The target is the ethanolamine utilization protein EutQ from Pseudomonadota.

Target sequence: MSVTLYRRAEVDFTLVDPAATPDGEYALARLIGVKQSATLGGGLVKFDNCSIEWTLLYDEILVVLSGRFRLRYGEQLENTVEAGPGDVLWLPNKTRLAYEGEKAELFFAVYPGNWRTLNGYPEV

Starting nanobody, numbered sequentially rather than by an antibody scheme: QVQLQESGGGLVQAGGSLRLSCAASGSNLRYYQVGWYRQAPGKQREFVAISIGDYTLYAGSVKGRFTISRDNAKNTVYLQMNSLEPEDTAVYYCNVRTPGSRYWGQGTQVTVSA

Here is the predicted structure of the unmutated complex.
């Protein structure tokens, strides 16, 4: 395996579930997947004027690159944390959360990167 | 493109039981986080239970009384509700999601009388 540079200007984002974000944006660029790594997944993600609920199937690290990021979390999403560029968030496996943002772009890394396969989902 | 239909709601006395069902069409539920939420009059919709593969998660208020399960062959998720209390009165919604998609049912009314 070799070192790979992903230049930001050449990264392509894919809209994720645009019907769920009609007034905003939830977009993902999966740069490191199961073809690149046996252990880690990662890439870039955008959140703008959206609230994306999920329960994690992996450990996640987020780094805010730009914009304003907000994470709601907890059993009833009762906790809130806001983060800006340079801030780092640790999200443990099984956290119930909602990803929110205003023109937010983040780096994300997840372990294990094959969490879809381990949970019976198709790889993308 | 996923259609969800809840059933099994109704009126029950406190201490009783109900079993809710959520039948899906248009997609295979085994590939989704599937769950139940509820909304009482004048309150925000709240999380009740989620099934994720072999893992389940419950709201503290229902833990030990409610059980989520699924039958992938019937493409159906269930909520067994035991030891019901008047505070469990709500419209119960089925929900399915992946990171890229989410779908809601129309809801089924559960009313627990004292």
């Amino acid at each position: 395996m070799s070192v790979t540079l992903y230049r930001r200007a050449e990264v392509d984002f894919t809209l994720v579930d645009p019907a769920a974000t009609p007034d905003g944006e939830y977009a993902l660029a999966r740069l490191i997947g199961v073809k690149q790594s046996a252990t880690l997944g990662g890439g870039l993600v955008k959140f703008d004027n959206c609230s994306i609920e999920w329960t994690l199937l992996y450990d996640e690290i987020l780094v805010v690159l730009s914009g304003r990021f907000r994470l709601r979390y907890g059993e009833q999403l009762e906790n809130t944390v806001e983060a800006g560029p340079g801030d780092v968030l640790w999200l443990p496996n099984k956290t119930r959360l909602a990803y929110e943002g205003e023109k937010a772009e983040l780096f994300f890394a997840v372990y294990p990167g094959n969490w879809r396969t381990l949970n019976g989902y198709p790889e993308v | 493109q996923v259609q969800l239909q809840e059933s099994g709601g109704g009126l029950v006395q406190a201490g009783g039981s109900l079993r809710l069902s959520c039948a899906a069409s248009g997609s295979n539920l085994r590939y989704y986080q599937v769950g139940w939420y509820r909304q009482a009059p004048g309150k925000q919709r709240e999380f009740v239970a989620i099934s994720i593969g072999d893992y389940t998660l419950y709201a503290g208020s229902v833990k030990g009384r409610f059980t989520i399960s699924r039958d992938n062959a019937k493409n159906t998720v269930y909520l067994q509700m035991n030891s019901l209390e008047p505070e469990d009165t709500a419209v119960y919604y089925c929900n399915v999601r992946t990171p890229g998609s989410r779908y809601w049912g129309q809801g089924t009314q559960v009313t627990v009388s004292a």

None of these binders was made or tested; every structure and every effect on binding is a prediction.

## Candidate 1

For this binder, Tyr32Ile in CDR1 with Ile52Phe in CDR2 was predicted to hinder binding. Neither the starting design nor the mutant could be placed reliably on the target, so there were no contacts to explain the drop. The start remained the baseline.

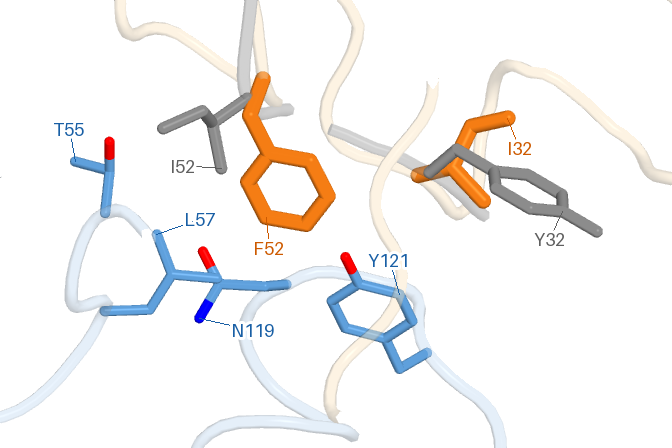
Tyr32Ile and Ile52Phe with target Thr55, Leu57, Asn119 and Tyr121, showing old side chains in gray, new ones in orange and target residues in blue. Dashes in these pictures mark polar contacts in a single prediction; the discussion ignores those that don't recur across predictions.

## Candidate 2

Tyr31Trp in CDR1 with Ile50Tyr in CDR2 seemed to diminish the modelled affinity. Both mutations added aromatic bulk, but the binding geometry stayed uncertain and offered no explanation. The pair was dropped.

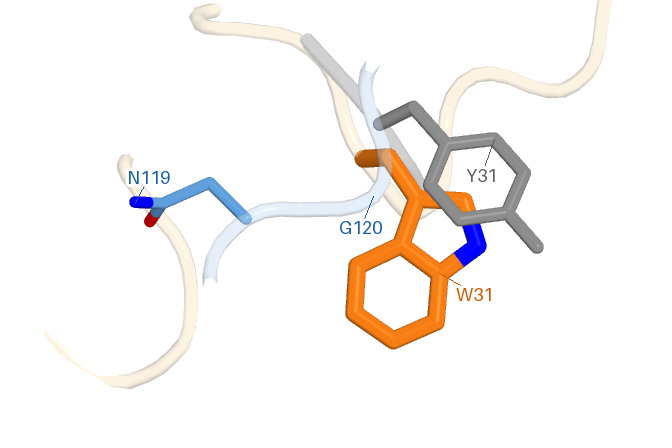
Tyr31Trp with target Asn119 and Gly120, the old binder overlaid on the new pose.

## Candidate 3

The change was Thr98Asn in CDR3, and the predicted hold on the target became tighter. The complex now had a credible pose, with Asn98 resting against target Tyr121. An amide can lie against an aromatic ring, and losing threonine's β-branch may also have freed the loop to settle. This became the baseline.

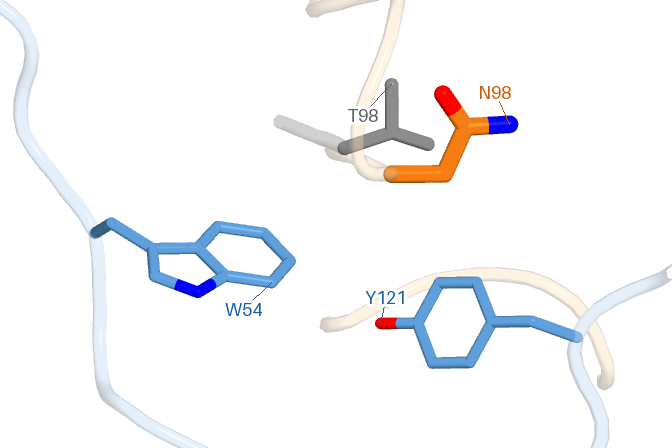
Thr98Asn with target Trp54 and Tyr121.

## Candidate 4

Tyr55Phe in CDR2 was computed to be binding-neutral. Either ring lay against target Lys94, suggesting that the hydroxyl contributed little. The baseline kept tyrosine.

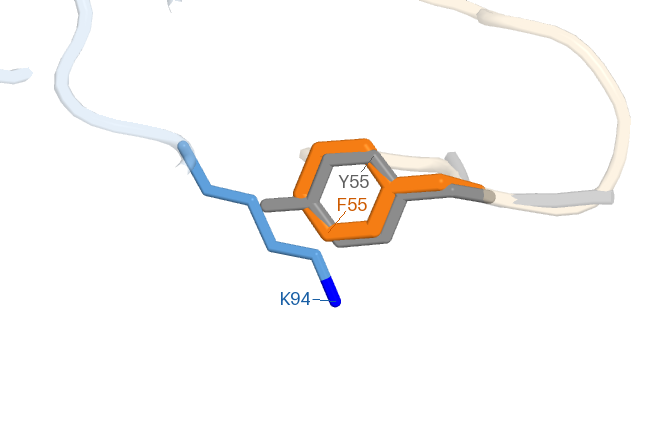
Tyr55Phe with target Lys94.

## Candidate 5

Asn98Phe in CDR3 appeared to lower the predicted affinity. Asparagine had packed against target Tyr121, whereas phenylalanine only grazed target Trp54, and binder Arg102 lost its salt bridge to target Asp17. The ring was probably too large for this spot and shifted the loop. Asn98 stayed.

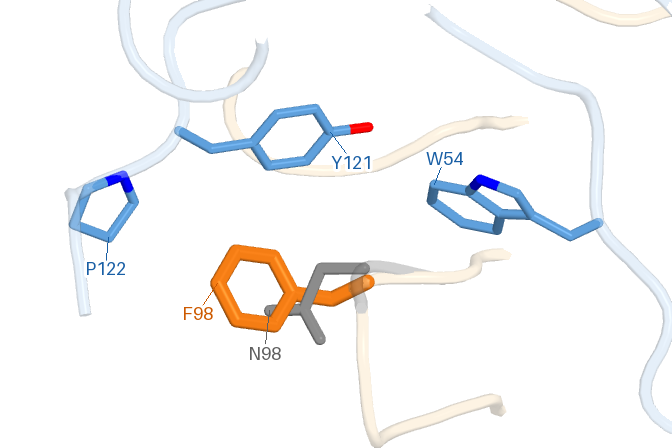
Asn98Phe with target Trp54, Tyr121 and Pro122.

## Candidate 6

With Gly100Val and Arg102Asn, both in CDR3, the modelled hold was neither tighter nor looser. Valine turned a glancing contact with target Val16 into real packing. Asparagine, however, gave up arginine's salt bridge to target Asp17 and its hydrogen bond to the target Glu53 backbone. Gain and loss may have cancelled, or both may have mattered little. Neither mutation was kept.

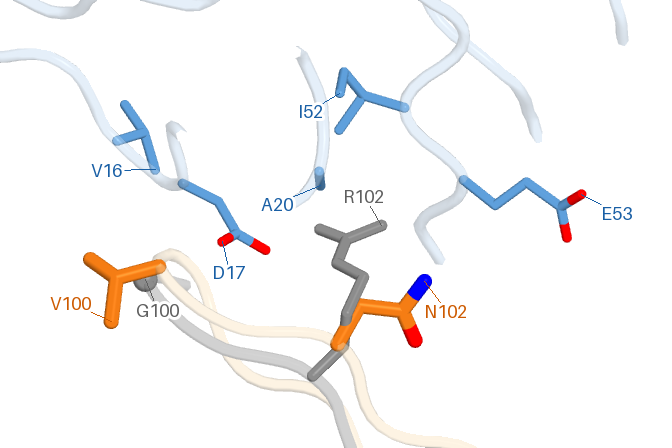
Gly100Val and Arg102Asn with target Val16, Asp17, Ala20, Ile52 and Glu53.

## Candidate 7

Tyr31Leu in CDR1 with Arg97Trp in CDR3 was expected to hinder binding. Leucine lost tyrosine's packing on target Gly120 and Tyr121. Arg97 had hydrogen-bonded to the target Glu53 backbone and lain against target Trp54, but tryptophan only skimmed that strand.

Binder Ala59 and Pro99 also lost packing, while binder Ile50 reached target Arg96 and binder Arg102 paired with target Glu53. The interface seemed to have slid into a poorer fit, and the baseline stood.

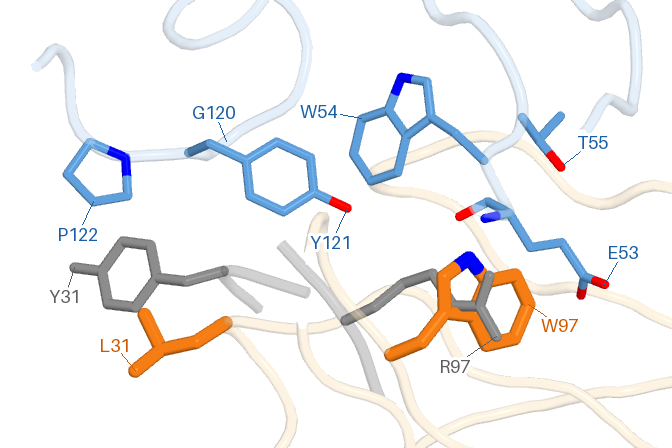
Tyr31Leu and Arg97Trp with target Glu53, Trp54, Thr55, Gly120, Tyr121 and Pro122.

## Candidate 8

Pro99Leu in CDR3 seemed to enhance the computed affinity. Proline had touched target Trp54, Trp115, Arg116 and Tyr121; leucine concentrated on the tryptophans. Binder Arg102 meanwhile traded its salt bridge with target Asp17 for a hydrogen bond to the target Ser51 backbone.

A flexible aliphatic side chain plausibly fitted the indole rings better, and removing proline also frees a backbone NH. Leu99 was carried forward.

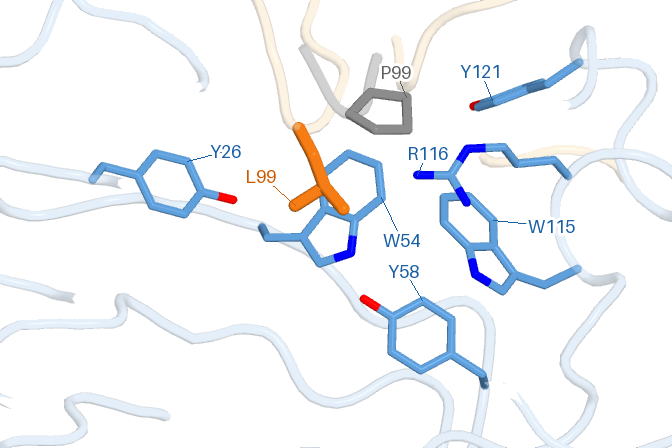
Pro99Leu with target Tyr26, Trp54, Tyr58, Trp115, Arg116 and Tyr121.

## Candidate 9

The mutation was Tyr31Asp in CDR1, and the predicted grip was looser. Tyrosine had covered target Tyr121 and Pro122, while aspartate reached only the proline. Binder Arg102 also lost its bond to target Ser51. In this setting the lost ring packing may have been the cost, and the baseline kept Tyr31.

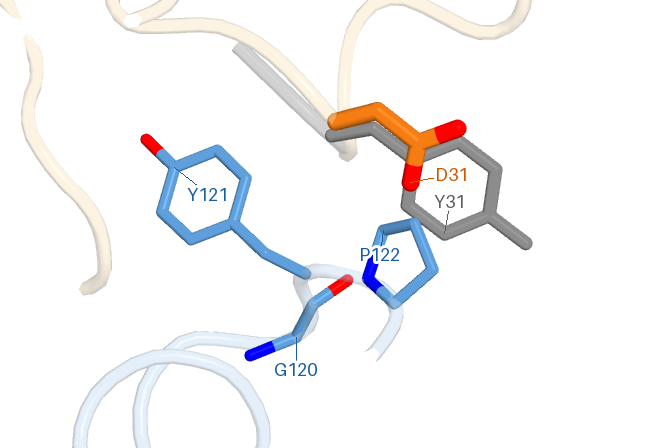
Tyr31Asp with target Gly120, Tyr121 and Pro122.

## Candidate 10

Tyr58Asn in CDR2 with Arg102Ser in CDR3 was predicted to help binding. Position 58 only brushed target Glu75 before and after. Serine gave up arginine's hydrogen bond to the target Ser51 backbone and found no lasting partner. The contacts did not explain the gain, though Arg102 was evidently dispensable. Both mutations entered the baseline.

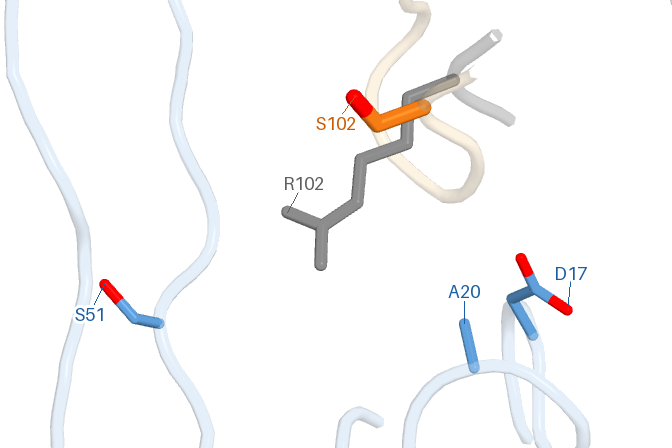
Arg102Ser with target Asp17, Ala20 and Ser51.

## Candidate 11

Ala59Arg in CDR2 appeared to diminish the modelled affinity sharply. Alanine had sat snugly against target Glu75. Despite its complementary charge, arginine made only marginal contact with target Glu75 and Gln76, and binder Leu57 came away from target Arg96. There was probably no room for a long side chain, so Ala59 stayed.

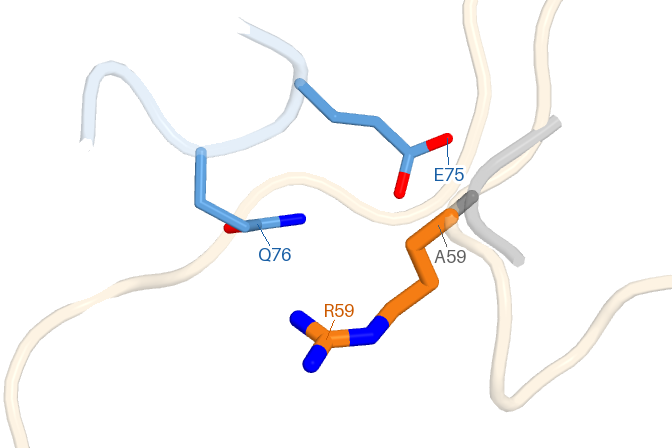
Ala59Arg with target Glu75 and Gln76.

## Candidate 12

With Ala59Pro in CDR2, the computed hold was looser. Proline still packed against target Glu75, but framework Phe47 of the binder no longer did, a loss apparently not offset by a new hydrogen bond from binder Arg97 to the target Glu53 backbone. Even a compact ring may have crowded the site or altered the local backbone. Alanine was retained.

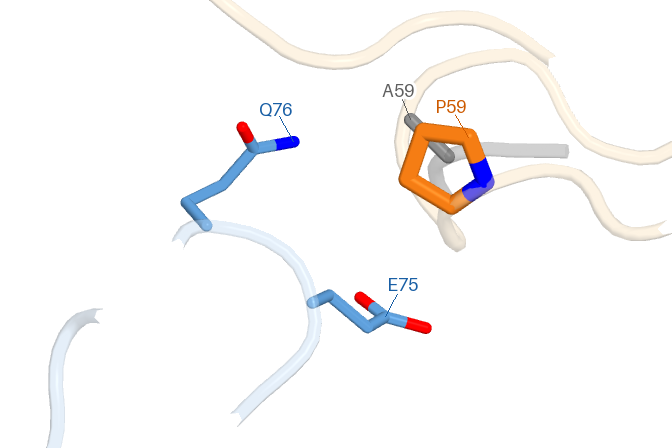
Ala59Pro with target Glu75 and Gln76.

## Candidate 13

Tyr32Phe in CDR1 with Leu99Glu in CDR3 was binding-neutral in the prediction. Either ring at 32 only grazed target Tyr121. Glutamate preserved the packing on target Trp54 and Trp115, formed salt bridges to target Arg30 and Arg116, and hydrogen-bonded through its backbone to target Tyr26. The cost of desolvating a carboxylate may have absorbed those gains. The baseline was unchanged.

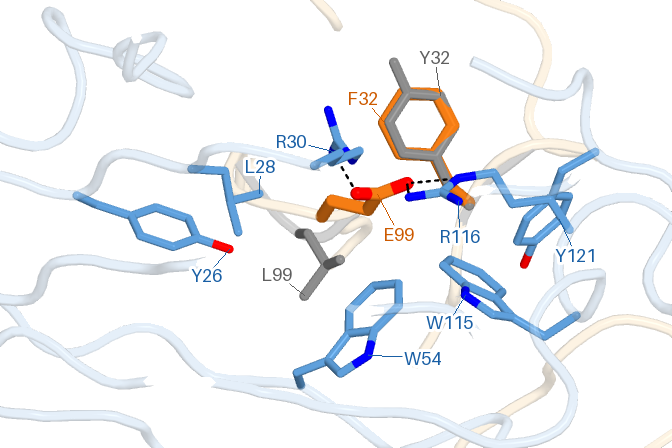
Tyr32Phe and Leu99Glu with target Tyr26, Leu28, Arg30, Trp54, Trp115, Arg116 and Tyr121.

## Candidate 14

Tyr32Arg in CDR1 with Gly100Arg in CDR3 seemed to cut the predicted affinity severely. Arg32 stayed at the fringe of target Tyr121. Arg100 remained loosely beside target Val16 and Asp17, forming no salt bridge and losing glycine's light touch on target Tyr26.

Binder Ser101 lost its hydrogen bond to target Asp17, although binder Tyr31 and Arg97 gained contacts with target Gly120 and Glu53, respectively. Unpaired charge or a displaced CDR3 could have been responsible. Both mutations were discarded.

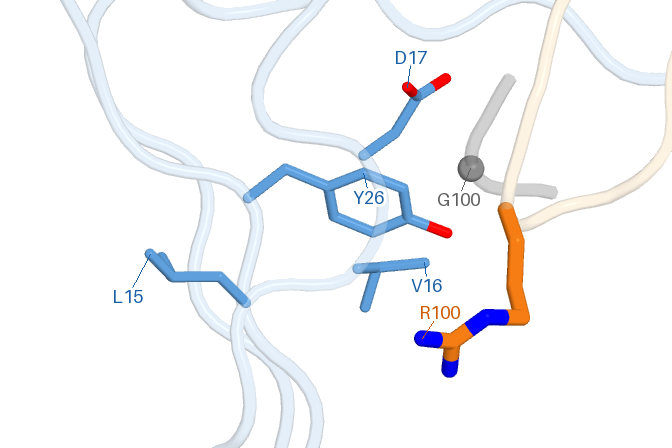
Gly100Arg with target Leu15, Val16, Asp17 and Tyr26.

## Candidate 15

Tyr55Phe in CDR2, tried on the current baseline, left the modelled hold neither tighter nor looser. The ring kept its place on target Lys94, and binder Arg97 picked up the hydrogen bond to the target Glu53 backbone. The hydroxyl again looked unnecessary, but the mutation was not adopted.

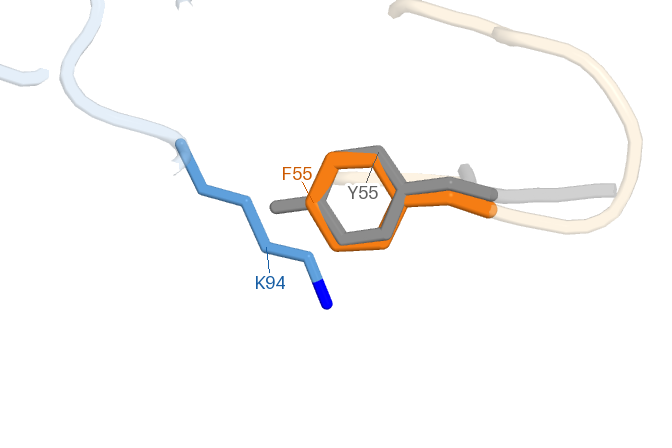
Tyr55Phe with target Lys94.

## Candidate 16

Tyr31Asn in CDR1, with Leu99Phe and Ser101Glu in CDR3, was predicted to hinder binding. Asn31 kept tyrosine's contact with target Pro122, but Phe99 held only target Trp54 and lost Trp115. Glu101 replaced serine's hydrogen bond to target Asp17 with a slight contact between like charges.

Either CDR3 change could explain the drop, which came even though binder Arg97 gained its bond to the target Glu53 backbone. None of the three was kept.

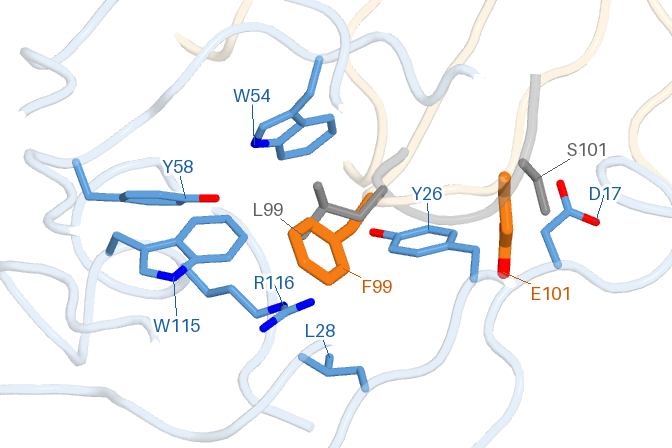
Leu99Phe and Ser101Glu with target Asp17, Tyr26, Leu28, Trp54, Tyr58, Trp115 and Arg116.

## Candidate 17

Asp54Gly in CDR2 seemed to leave the computed affinity intact. Neither residue engaged the target consistently, so there was little to lose. Asp54 stayed in the baseline.

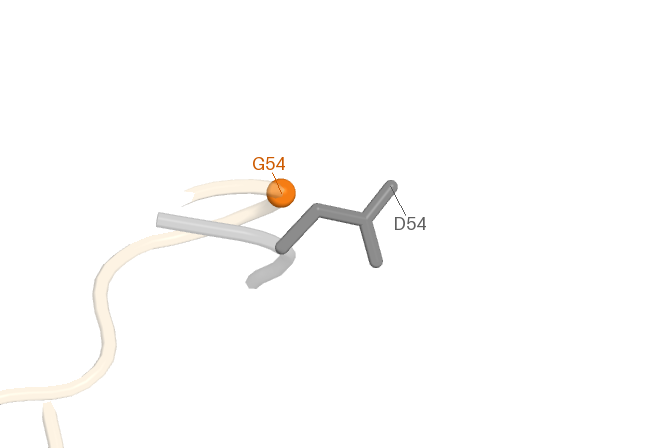
Asp54Gly, with no target residue near enough to draw.

## Candidate 18

The changes were Tyr31Asp in CDR1 and Ile52Ala and Tyr55Phe in CDR2, and the predicted hold was tighter. Where Tyr31 had packed on target Pro122, aspartate only skimmed target Gly120, Tyr121 and Pro122. Ala52 kept isoleucine's contact with target Thr55 but vacated target Leu57. The ring at 55, previously on target Lys94 alone, now covered Thr55 and Leu57 as well.

Shrinking residue 52 may have made room for that ring. This would fit with Tyr55Phe being neutral alone, and Tyr31Asp had been unfavorable on an earlier baseline. Ile52Ala was never tried separately, however, so the credit belonged to the combination, which became the baseline.

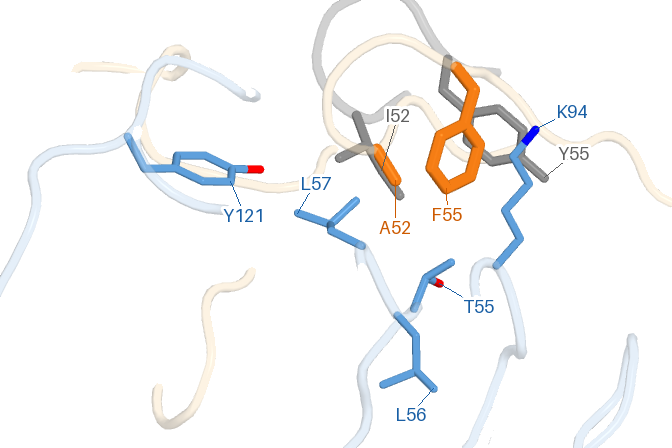
Ile52Ala and Tyr55Phe with target Thr55, Leu56, Leu57, Lys94 and Tyr121.

## Candidate 19

For this binder, Asp54Gly in CDR2 was expected to be binding-neutral. Residue 54 now hydrogen-bonded to target Asn119, but through its backbone, which glycine supplied equally well. The baseline kept aspartate.

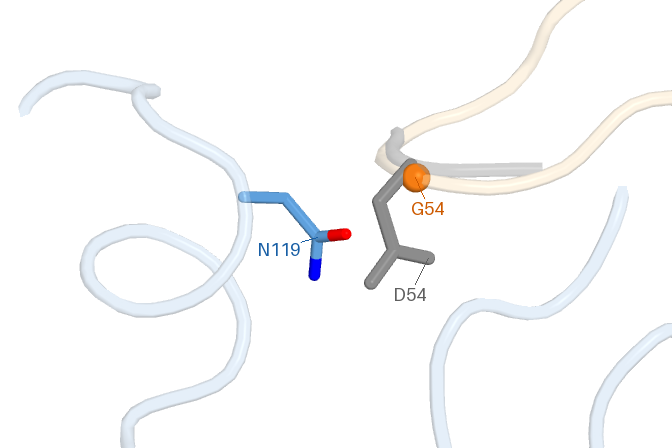
Asp54Gly with target Asn119.

## The final design and the target's preferences

Candidate 18 was the best overall, with a confidently modelled interface and far better predicted binding than the start. It carried Tyr31Asp, Ile52Ala, Tyr55Phe, Tyr58Asn, Thr98Asn, Pro99Leu and Arg102Ser.

Final sequence: QVQLQESGGGLVQAGGSLRLSCAASGSNLRDYQVGWYRQAPGKQREFVAISAGDFTLNAGSVKGRFTISRDNAKNTVYLQMNSLEPEDTAVYYCNVRNLGSSYWGQGTQVTVSA

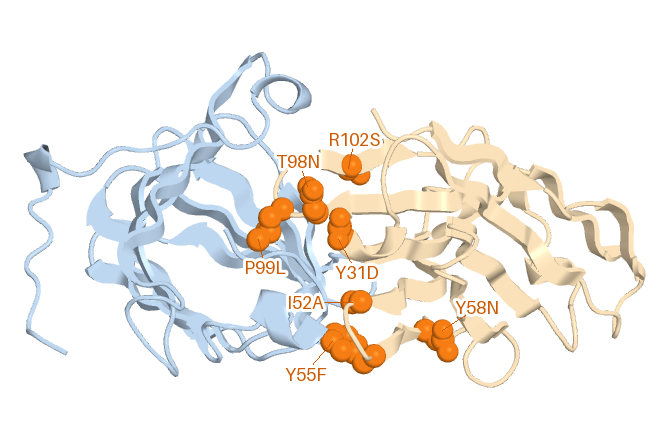
The final complex, with the target in pale blue, the binder in pale orange and side chains that differ from the start as orange spheres.

In CDR3, the predictions favored asparagine at 98 and leucine at 99, where the side chain spanned target Trp54 and Trp115 and the backbone bonded to target Tyr26. Glutamate, which also reached both tryptophans, was tolerated there. Binder Arg97 paired with target Glu53, and binder Ser101 donated a hydrogen bond to target Asp17, whereas 102 needed no arginine.

In CDR2, they favored a small residue at 52 together with a ring at 55 lying over target Thr55, Leu57 and Lys94, and alanine at 59 against target Glu75. Position 54 appeared to need only its backbone. Around target Glu75, Gln76 and Arg96, binder Tyr37, Phe47, Leu57 and Gly60 supplied packing and hydrogen bonds, while binder Arg30 and Gln33 bonded to the backbone of target Gly120 and Thr55, respectively. These supporting residues were never varied.

The predictions argued against arginine or proline at 59 and phenylalanine at 98. Less certainly, since they came in combinations, they disfavored tryptophan at 97, phenylalanine at 99, glutamate at 101 and arginine at 32 or 100. Overall, they favored side chains sized to their sites over added bulk or charge.